Side-chain replacements in a minibinder against a single-stranded DNA-binding protein

The target is the single-stranded DNA-binding protein of Bifidobacterium psychraerophilum.

Target sequence: MSDNMFTTVGNLTADPEVRTTGSGGTVANFTVASSKRRYDRDRQQWVDGDALFMRCSAWDGKNSKLASHIGSSLSKGMRVLVTGELSQRSYQSREGEQRTVIELKVQEIGTALSKTATTPAAQDSTATPASSDPFAGGDGYADEY

Starting minibinder sequence: SIIDDLEESAYVLIEIFENGGNREIAKKMFRDNREFVKDELKKYPGNERLKALIEKIEEYLSR

A model of the two together, with the target as the first chain:
Amino acid sequence: MSDNMFTTVGNLTADPEVRTTGSGGTVANFTVASSKRRYDRDRQQWVDGDALFMRCSAWDGKNSKLASHIGSSLSKGMRVLVTGELSQRSYQSREGEQRTVIELKVQEIGTALSKTATTPAAQDSTATPASSDPFAGGDGYADEY
Amino acid sequence: SIIDDLEESAYVLIEIFENGGNREIAKKMFRDNREFVKDELKKYPGNERLKALIEKIEEYLSR
Repeated sequence: MSDNMFTTVGNLTADPEVRTTGSGGTVANFTVASSKRRYDRDRQQWVDGDALFMRCSAWDGKNSKLASHIGSSLSKGMRVLVTGELSQRSYQSREGEQRTVIELKVQEIGTALSKTATTPAAQDSTATPASSDPFAGGDGYADEY
Repeated sequence: SIIDDLEESAYVLIEIFENGGNREIAKKMFRDNREFVKDELKKYPGNERLKALIEKIEEYLSR
């Protein structure tokens, strides 16, 4: 059985951040916001469910430029399909505090076609706004690999 | 704080369990998260947030 493989589709909440780590690797970090509609029986209508905000990391390899290509190809608001391995990582903040984060280590990522009738350039009412991203403002998790 | 992080991690896993995907993956990750919470509870055995978090995690593991 695949170990902790997870797939989701959603929108980038901000431009990916690409950096070189202390170990010399190149990593791209970004967050994907996904939401599902559910039927609200009390209101007798479809409403947006809670959003999933998935922190993602992708790495360049010996013979691949996945992180670099994510940085050059993707930007805030773009709709993507991402699959990879879920993991929980512990790190120490710049202030020395022990921290932990759940992240998706990207194996594959692609742009996902818009499902609405409007053009891809139009704002999509199903997109989760970046302002509701609880990880906006950064907490240093991407600094400590 | 680590307690804030553990609560946020549980919320992510709840969303995966309820709305975003494979319940078995979420439960597997809940087991790992539970161990982190237990380790913190050993340091702070009276902490009500950590106790509540354990109970929440156990609730999802039983489903």

All structures and effects on binding described here are computed predictions, not measurements.

1. The first step is E8I, in helix 1 of the binder, where the glutamate only grazes target R55 and F135. The predicted consequence for complex formation is a loss, and the starting design remains the parent. The isoleucine brushes F135 alone, and binder V12 gains contact with target I102 while binder I16 leaves target L52. Removing a negative charge near R55 may be the cost.

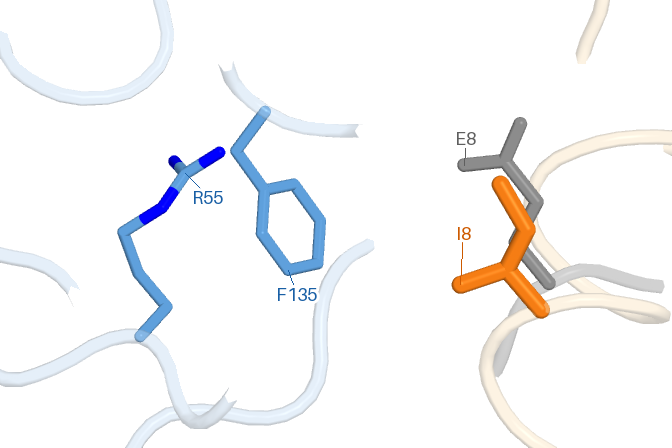
E8I beside target R55 and F135, with the old side chain gray, the new one orange and target residues blue. Only one of the repeated predictions is pictured each time, with dashes for its possible hydrogen bonds; some don't hold up in repeat predictions, and the text doesn't count them.

2. D5E/F36L alters helices 1 and 2. Binder D5 lies against target R99 and T100, forming a salt bridge with the arginine and a hydrogen bond to the T100 backbone, while binder F36 rests on target Q88. Predicted binding deteriorates sharply, and the pair is discarded. No reliable pose emerges, and this step alone cannot show which replacement is responsible.

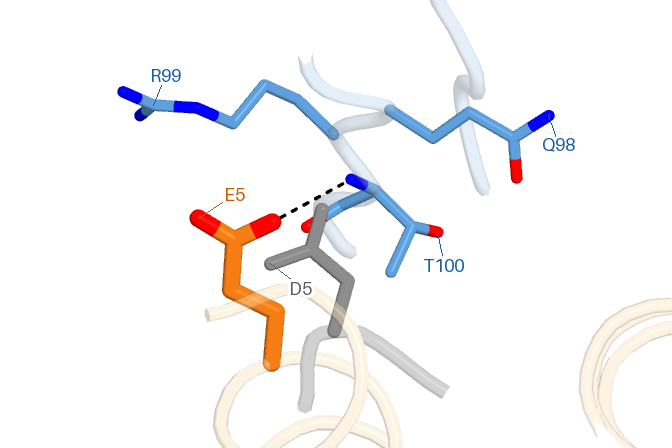
The D5E replacement with target Q98, R99 and T100.

3. D5E is next made alone, lengthening the acidic side chain that meets target R99 and T100 by one methylene. Next to the parent, this variant is predicted to bind far worse, so it is dropped. Again the binder cannot be placed with confidence, which shows that D5E suffices for a loss as large as that of step 2. Since the charge is unchanged, the site probably depends on the precise reach of aspartate.

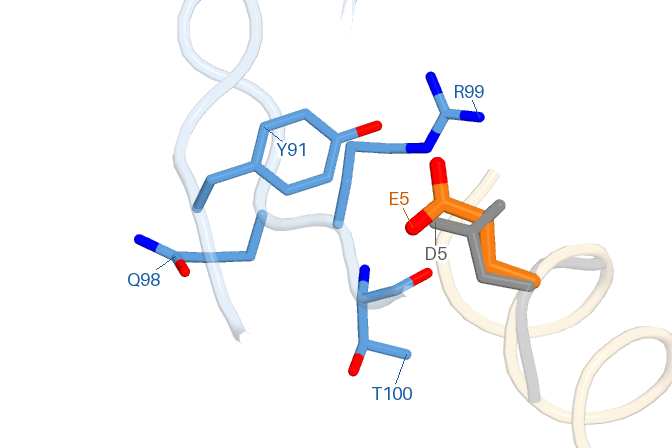
The D5E variant laid onto the parent's pose, with target Y91, Q98, R99 and T100.

4. I16W/F36N replaces a helix 1 isoleucine that sits against target F6 and L52, along with the phenylalanine on target Q88. The variant is expected to associate less readily than the parent and is not kept. The pose shifts: the tryptophan contacts target N4, F6 and L86 and hydrogen-bonds to the backbone of target M5, while the asparagine only skims Q88 and T100. Binder D5 loses its packing on R99 and its bond to the T100 backbone. The bulky indole may displace the helix, although the lost phenylalanine could also matter.

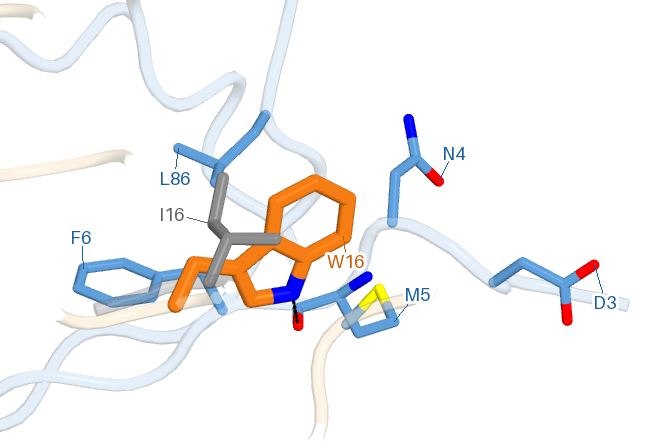
I16W with target N4, M5, F6 and L86, the old binder laid onto the new pose.

5. L13I/E15S changes helix 1, where L13 touches target I102 and E15 lies against target L52 and the like-charged D50. Introducing the pair brings a decline in predicted binding, and the parent stands. The isoleucine still meets I102, but the serine scarcely reaches L52. Lost packing at position 15 may outweigh any relief of repulsion, though the branched isoleucine, less favorable in a helix, could contribute.

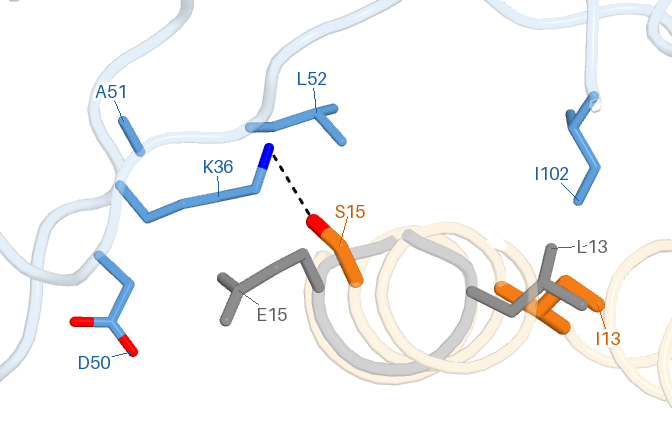
L13I and E15S with target K36, D50, A51, L52 and I102.

6. S9N/E59A replaces a helix 1 serine in contact with target I102 and a helix 3 glutamate with no consistent target contact. The resulting binder is predicted to grip the target more firmly and becomes the parent. N9 lies against V101 and I102 and hydrogen-bonds to the I102 backbone, and binder E8 settles on target F135. An amide is well suited to pairing with exposed strand backbone. As A59 remains out of contact, S9N is the likelier cause, but neither replacement is tested alone.

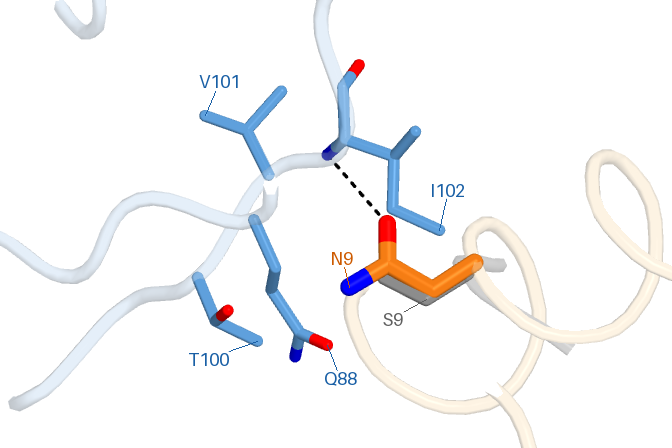
S9N with target Q88, T100, V101 and I102.

7. E8F/L13R replaces the helix 1 residues that now rest on target F135 and I102, respectively. The computed consequence is a large loss in complex formation, and the pair is rejected. The prediction gives no dependable pose. Placing a charged arginine against nonpolar I102 is a plausible penalty, but it cannot be separated from the exchange of an acid for a ring at position 8.

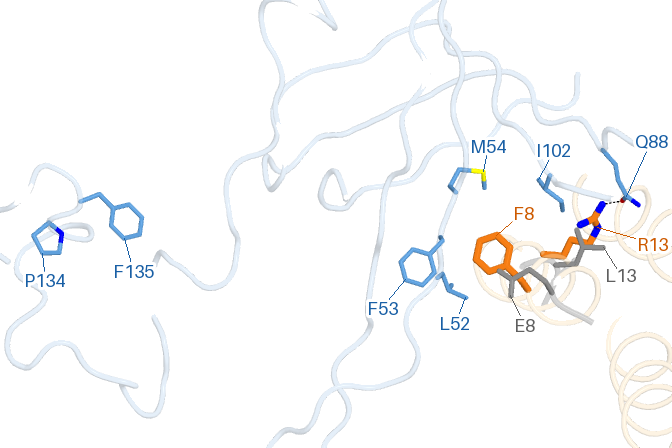
E8F and L13R with target L52, F53, M54, I102 and F135.

8. I2N puts an amide at the start of helix 1, where the isoleucine lies against target R99 and T100. Modelled binding deteriorates greatly, so I2 stays. The asparagine contacts Q98 and R99 and hydrogen-bonds to the T100 backbone, and its own backbone bonds to E97, but binder D5 no longer packs against T100. The new polar contacts apparently fail to make up for a hydrophobic side chain on this strand.

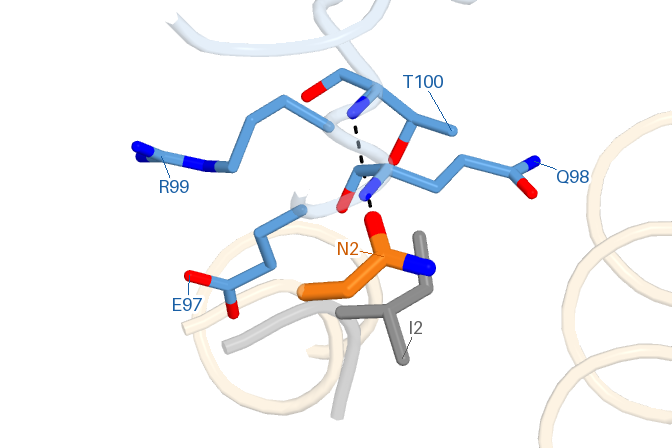
I2N with target E97, Q98, R99 and T100.

9. S1G removes the side chain of the binder's first residue, which lies ahead of helix 1 and only brushes target E97 and R99. Compared with the parent, the variant is predicted to bind worse and is set aside. Glycine makes the same faint contacts, so these do not explain the result. A more flexible start to the helix is one possibility.

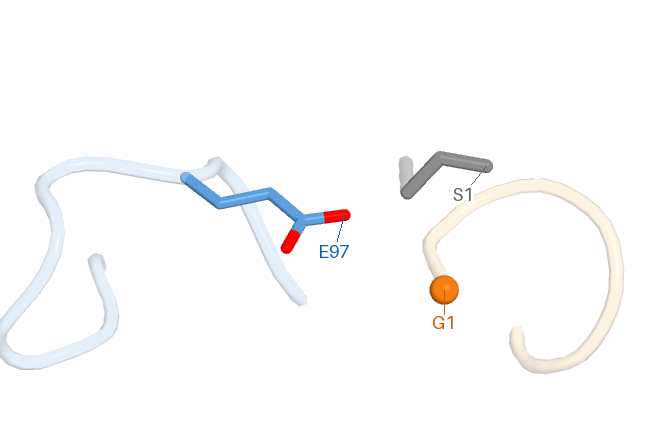
S1G beside target E97.

10. D5G removes the helix 1 aspartate that pairs with target R99 and the T100 backbone. The variant is predicted to associate far less readily and is abandoned. Glycine holds no lasting contact, and binder N9 trades its bond to the backbone of target I102 for one to T100. Together with D5E, this suggests that the aspartate fixes the helix against the strand, though glycine may also weaken the helix itself.

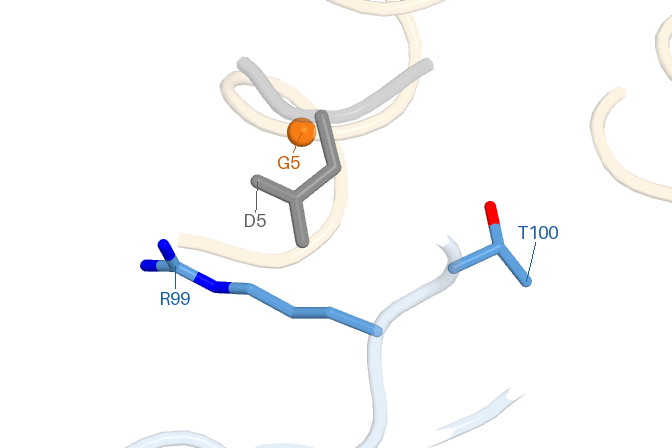
D5G with target R99 and T100.

11. K28H lies in helix 2, where the lysine has no persistent target contact in the current parent. With histidine introduced, computed binding declines, and the lysine is retained. H28 just reaches target N4, and binder E8 loses contact with target F135. These small changes offer no clear explanation.

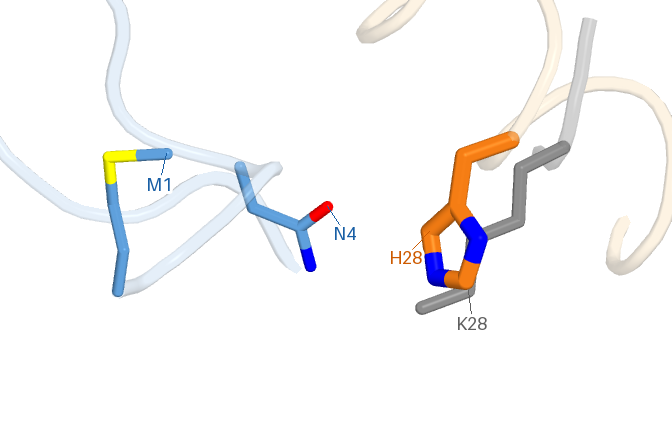
K28H with target M1 and N4.

12. I2L/I25N replaces the helix 1 isoleucine on target R99 and T100 and a helix 2 isoleucine on target D3 and N4. This yields a binder expected to hold the target less firmly, and the parent is unchanged. The leucine keeps R99 but loses T100, while the asparagine hydrogen-bonds to N4 and loses D3. Either loss of packing could account for the decline.

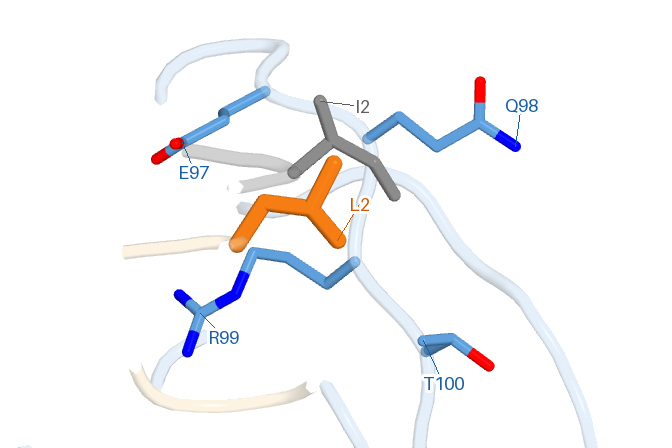
I2L with target E97, Q98, R99 and T100.

13. I2K/E8F again changes the helix 1 isoleucine on target R99 and T100, together with the glutamate on target F135. The predicted effect on complex formation is a large loss, and neither replacement is carried forward. The phenylalanine reaches target L52, F53 and F135, but the lysine keeps only a hydrogen bond to the Q98 backbone, and binder D5 loses its hold on T100. The resemblance to I2N points toward position 2, although every variant lacking E8 has also fared worse.

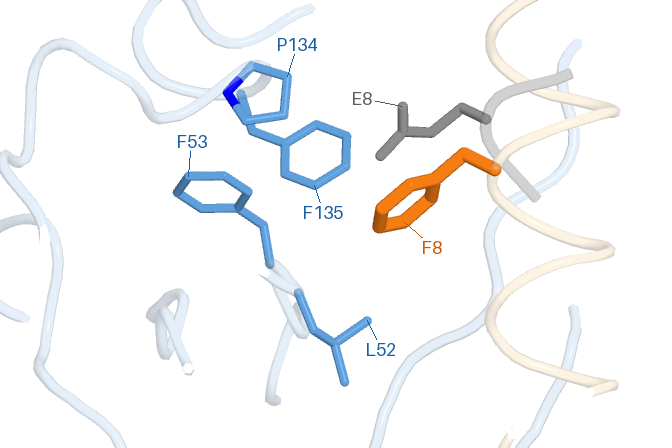
E8F with target L52, F53, P134 and F135.

14. V12G/I16M alters neighboring turns of helix 1. V12 lightly touches target L52, F53, M54 and I102, and I16 rests on F6, M54 and L86. Predicted binding deteriorates severely, and the pair is dropped. No trustworthy pose is found. Glycine could leave a gap over this hydrophobic patch and loosen the helix, but the longer methionine may share the blame.

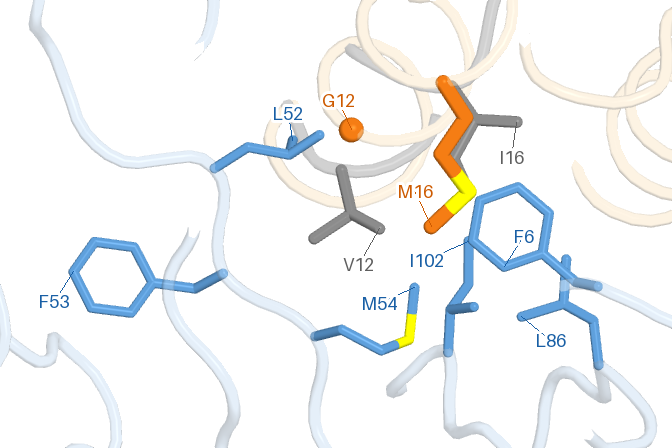
V12G and I16M with target F6, L52, F53, M54, L86 and I102.

15. S1H/N33M replaces the terminal serine, which grazes target E97 and R99, and a helix 2 asparagine that grazes target Q88. The variant is predicted to bind about as well as the parent, which is kept. Histidine makes the same marginal contacts as serine, and methionine only skims Q88 and I102. Both sites seem to have room for larger side chains, unless opposing effects cancel.

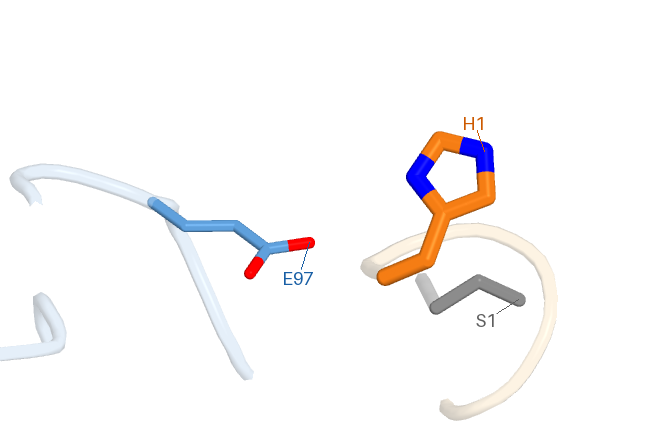
S1H beside target E97.

16. Y11V replaces a helix 1 tyrosine that hydrogen-bonds to the backbone of target A51. The variant is expected to associate about as readily as the parent and is not adopted. The valine makes no regular contact, while binder N33 gains a hydrogen bond to target Q88. The tyrosine's bond thus appears dispensable, or is offset by the new one.

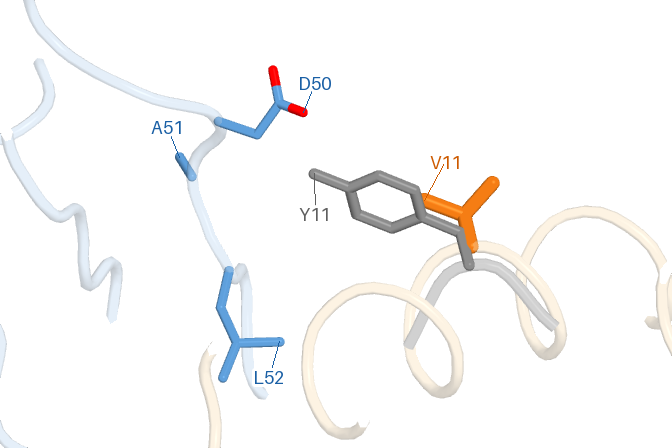
Y11V with target D50, A51 and L52.

17. D5M/V12I replaces the aspartate bound to target R99 and T100 and the valine at the edge of target L52, F53, M54 and I102. Introducing both lowers predicted binding, and the parent stays. The methionine lies against R99, T100 and F135 without the salt bridge or hydrogen bond, and the isoleucine engages L52 and M54. Nonpolar packing at either site may explain why the loss is milder than with D5E or D5G.

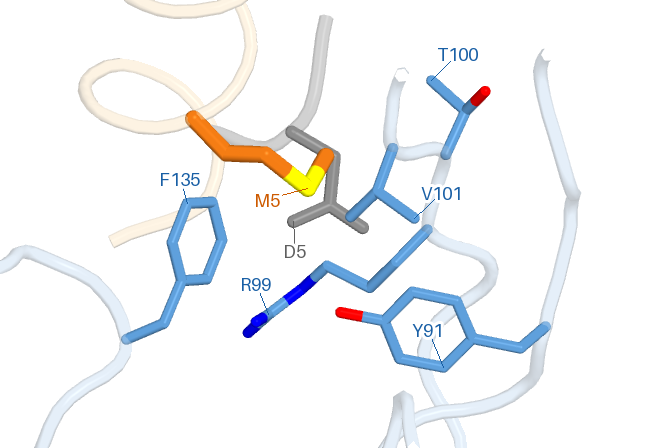
D5M with target Y91, R99, T100, V101 and F135.

18. I16V shortens the helix 1 side chain lying on target F6, M54 and L86 by one carbon. It yields a binder predicted to grip the target more firmly, and this becomes the parent. The valine keeps F6 and L86, and binder V12 takes over M54. Binder N9 adds a hydrogen bond to the T100 backbone, and binder N33 forms one to Q88. The smaller residue probably lets the helix seat better, consistent with the poorer variants carrying tryptophan or methionine here.

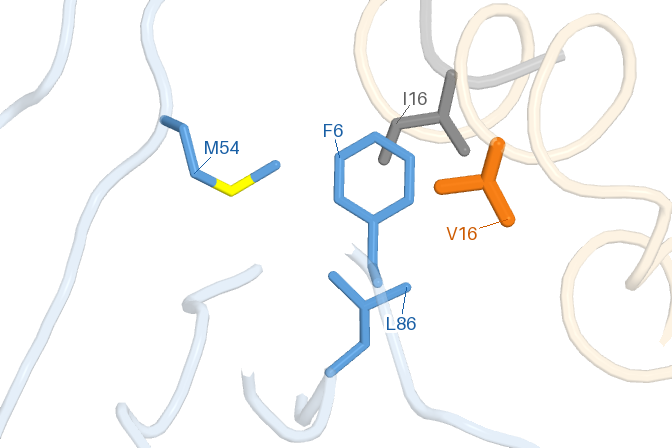
I16V with target F6, M54 and L86.

19. N33T replaces the helix 2 asparagine that now hydrogen-bonds to target Q88. The predicted consequence for complex formation is a loss, so N33 remains. The threonine hardly reaches Q88, and binder I25 loses contact with target D3. The missing hydrogen bond is a likely cause. Methionine was tolerated here alongside S1H, but in a parent that lacked this bond.

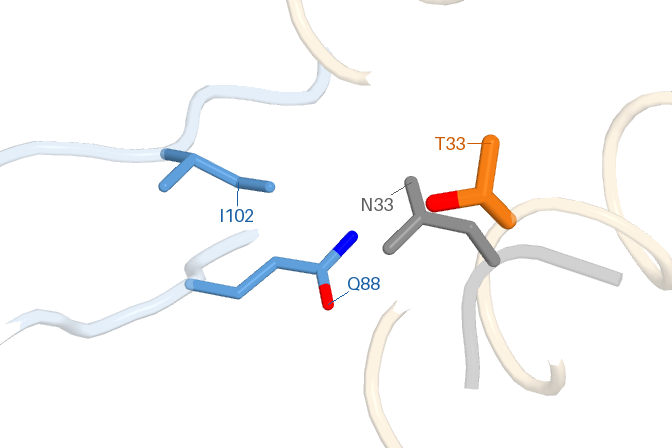
N33T with target Q88 and I102.

The best design overall is the parent from step 18, which carries S9N/I16V/E59A. It is predicted to bind far better than the starting design, and its interface is modelled with confidence.

Final sequence: SIIDDLEENAYVLIEVFENGGNREIAKKMFRDNREFVKDELKKYPGNERLKALIEKIEAYLSR

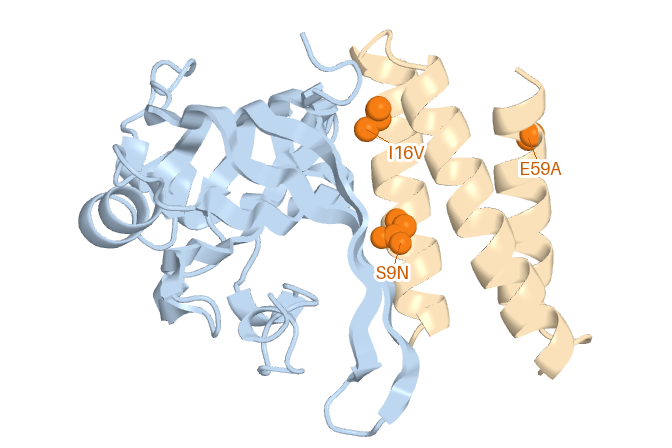
The whole final complex, with the target pale blue, the binder pale orange and side chains that differ from the start as orange spheres.

The predictions favor a binder whose first helix is fastened to the target strand running from Q98 to I102. The clearest requirements are isoleucine at position 2, against Q98 and T100, and aspartate at position 5, pairing with R99 and the T100 backbone. Asparagine at position 9, introduced together with E59A, adds backbone hydrogen bonds to T100 and I102.

Further along the helix, the predictions favor compact hydrophobic side chains, with V16 on target F6 and L86. Binder V12 on target M54 and L13 on target I102 appear worth keeping, although they were changed only in pairs. Glutamate suits position 8, where it forms a salt bridge with target R55 in the final model. In helix 2, N33 bonds to target Q88, while I25, M29 and F36 supply packing whose individual worth is untested.

The predictions argue against lengthening or removing the D5 side chain, placing polar residues at position 2, and introducing glycine at the interface. Large residues at positions 8 and 16 and arginine at 13 are also suspect, on the weaker evidence of paired replacements. Position 11 appears tolerant, and extra contacts seem to offer little when they come at the expense of the hold on R99 and T100.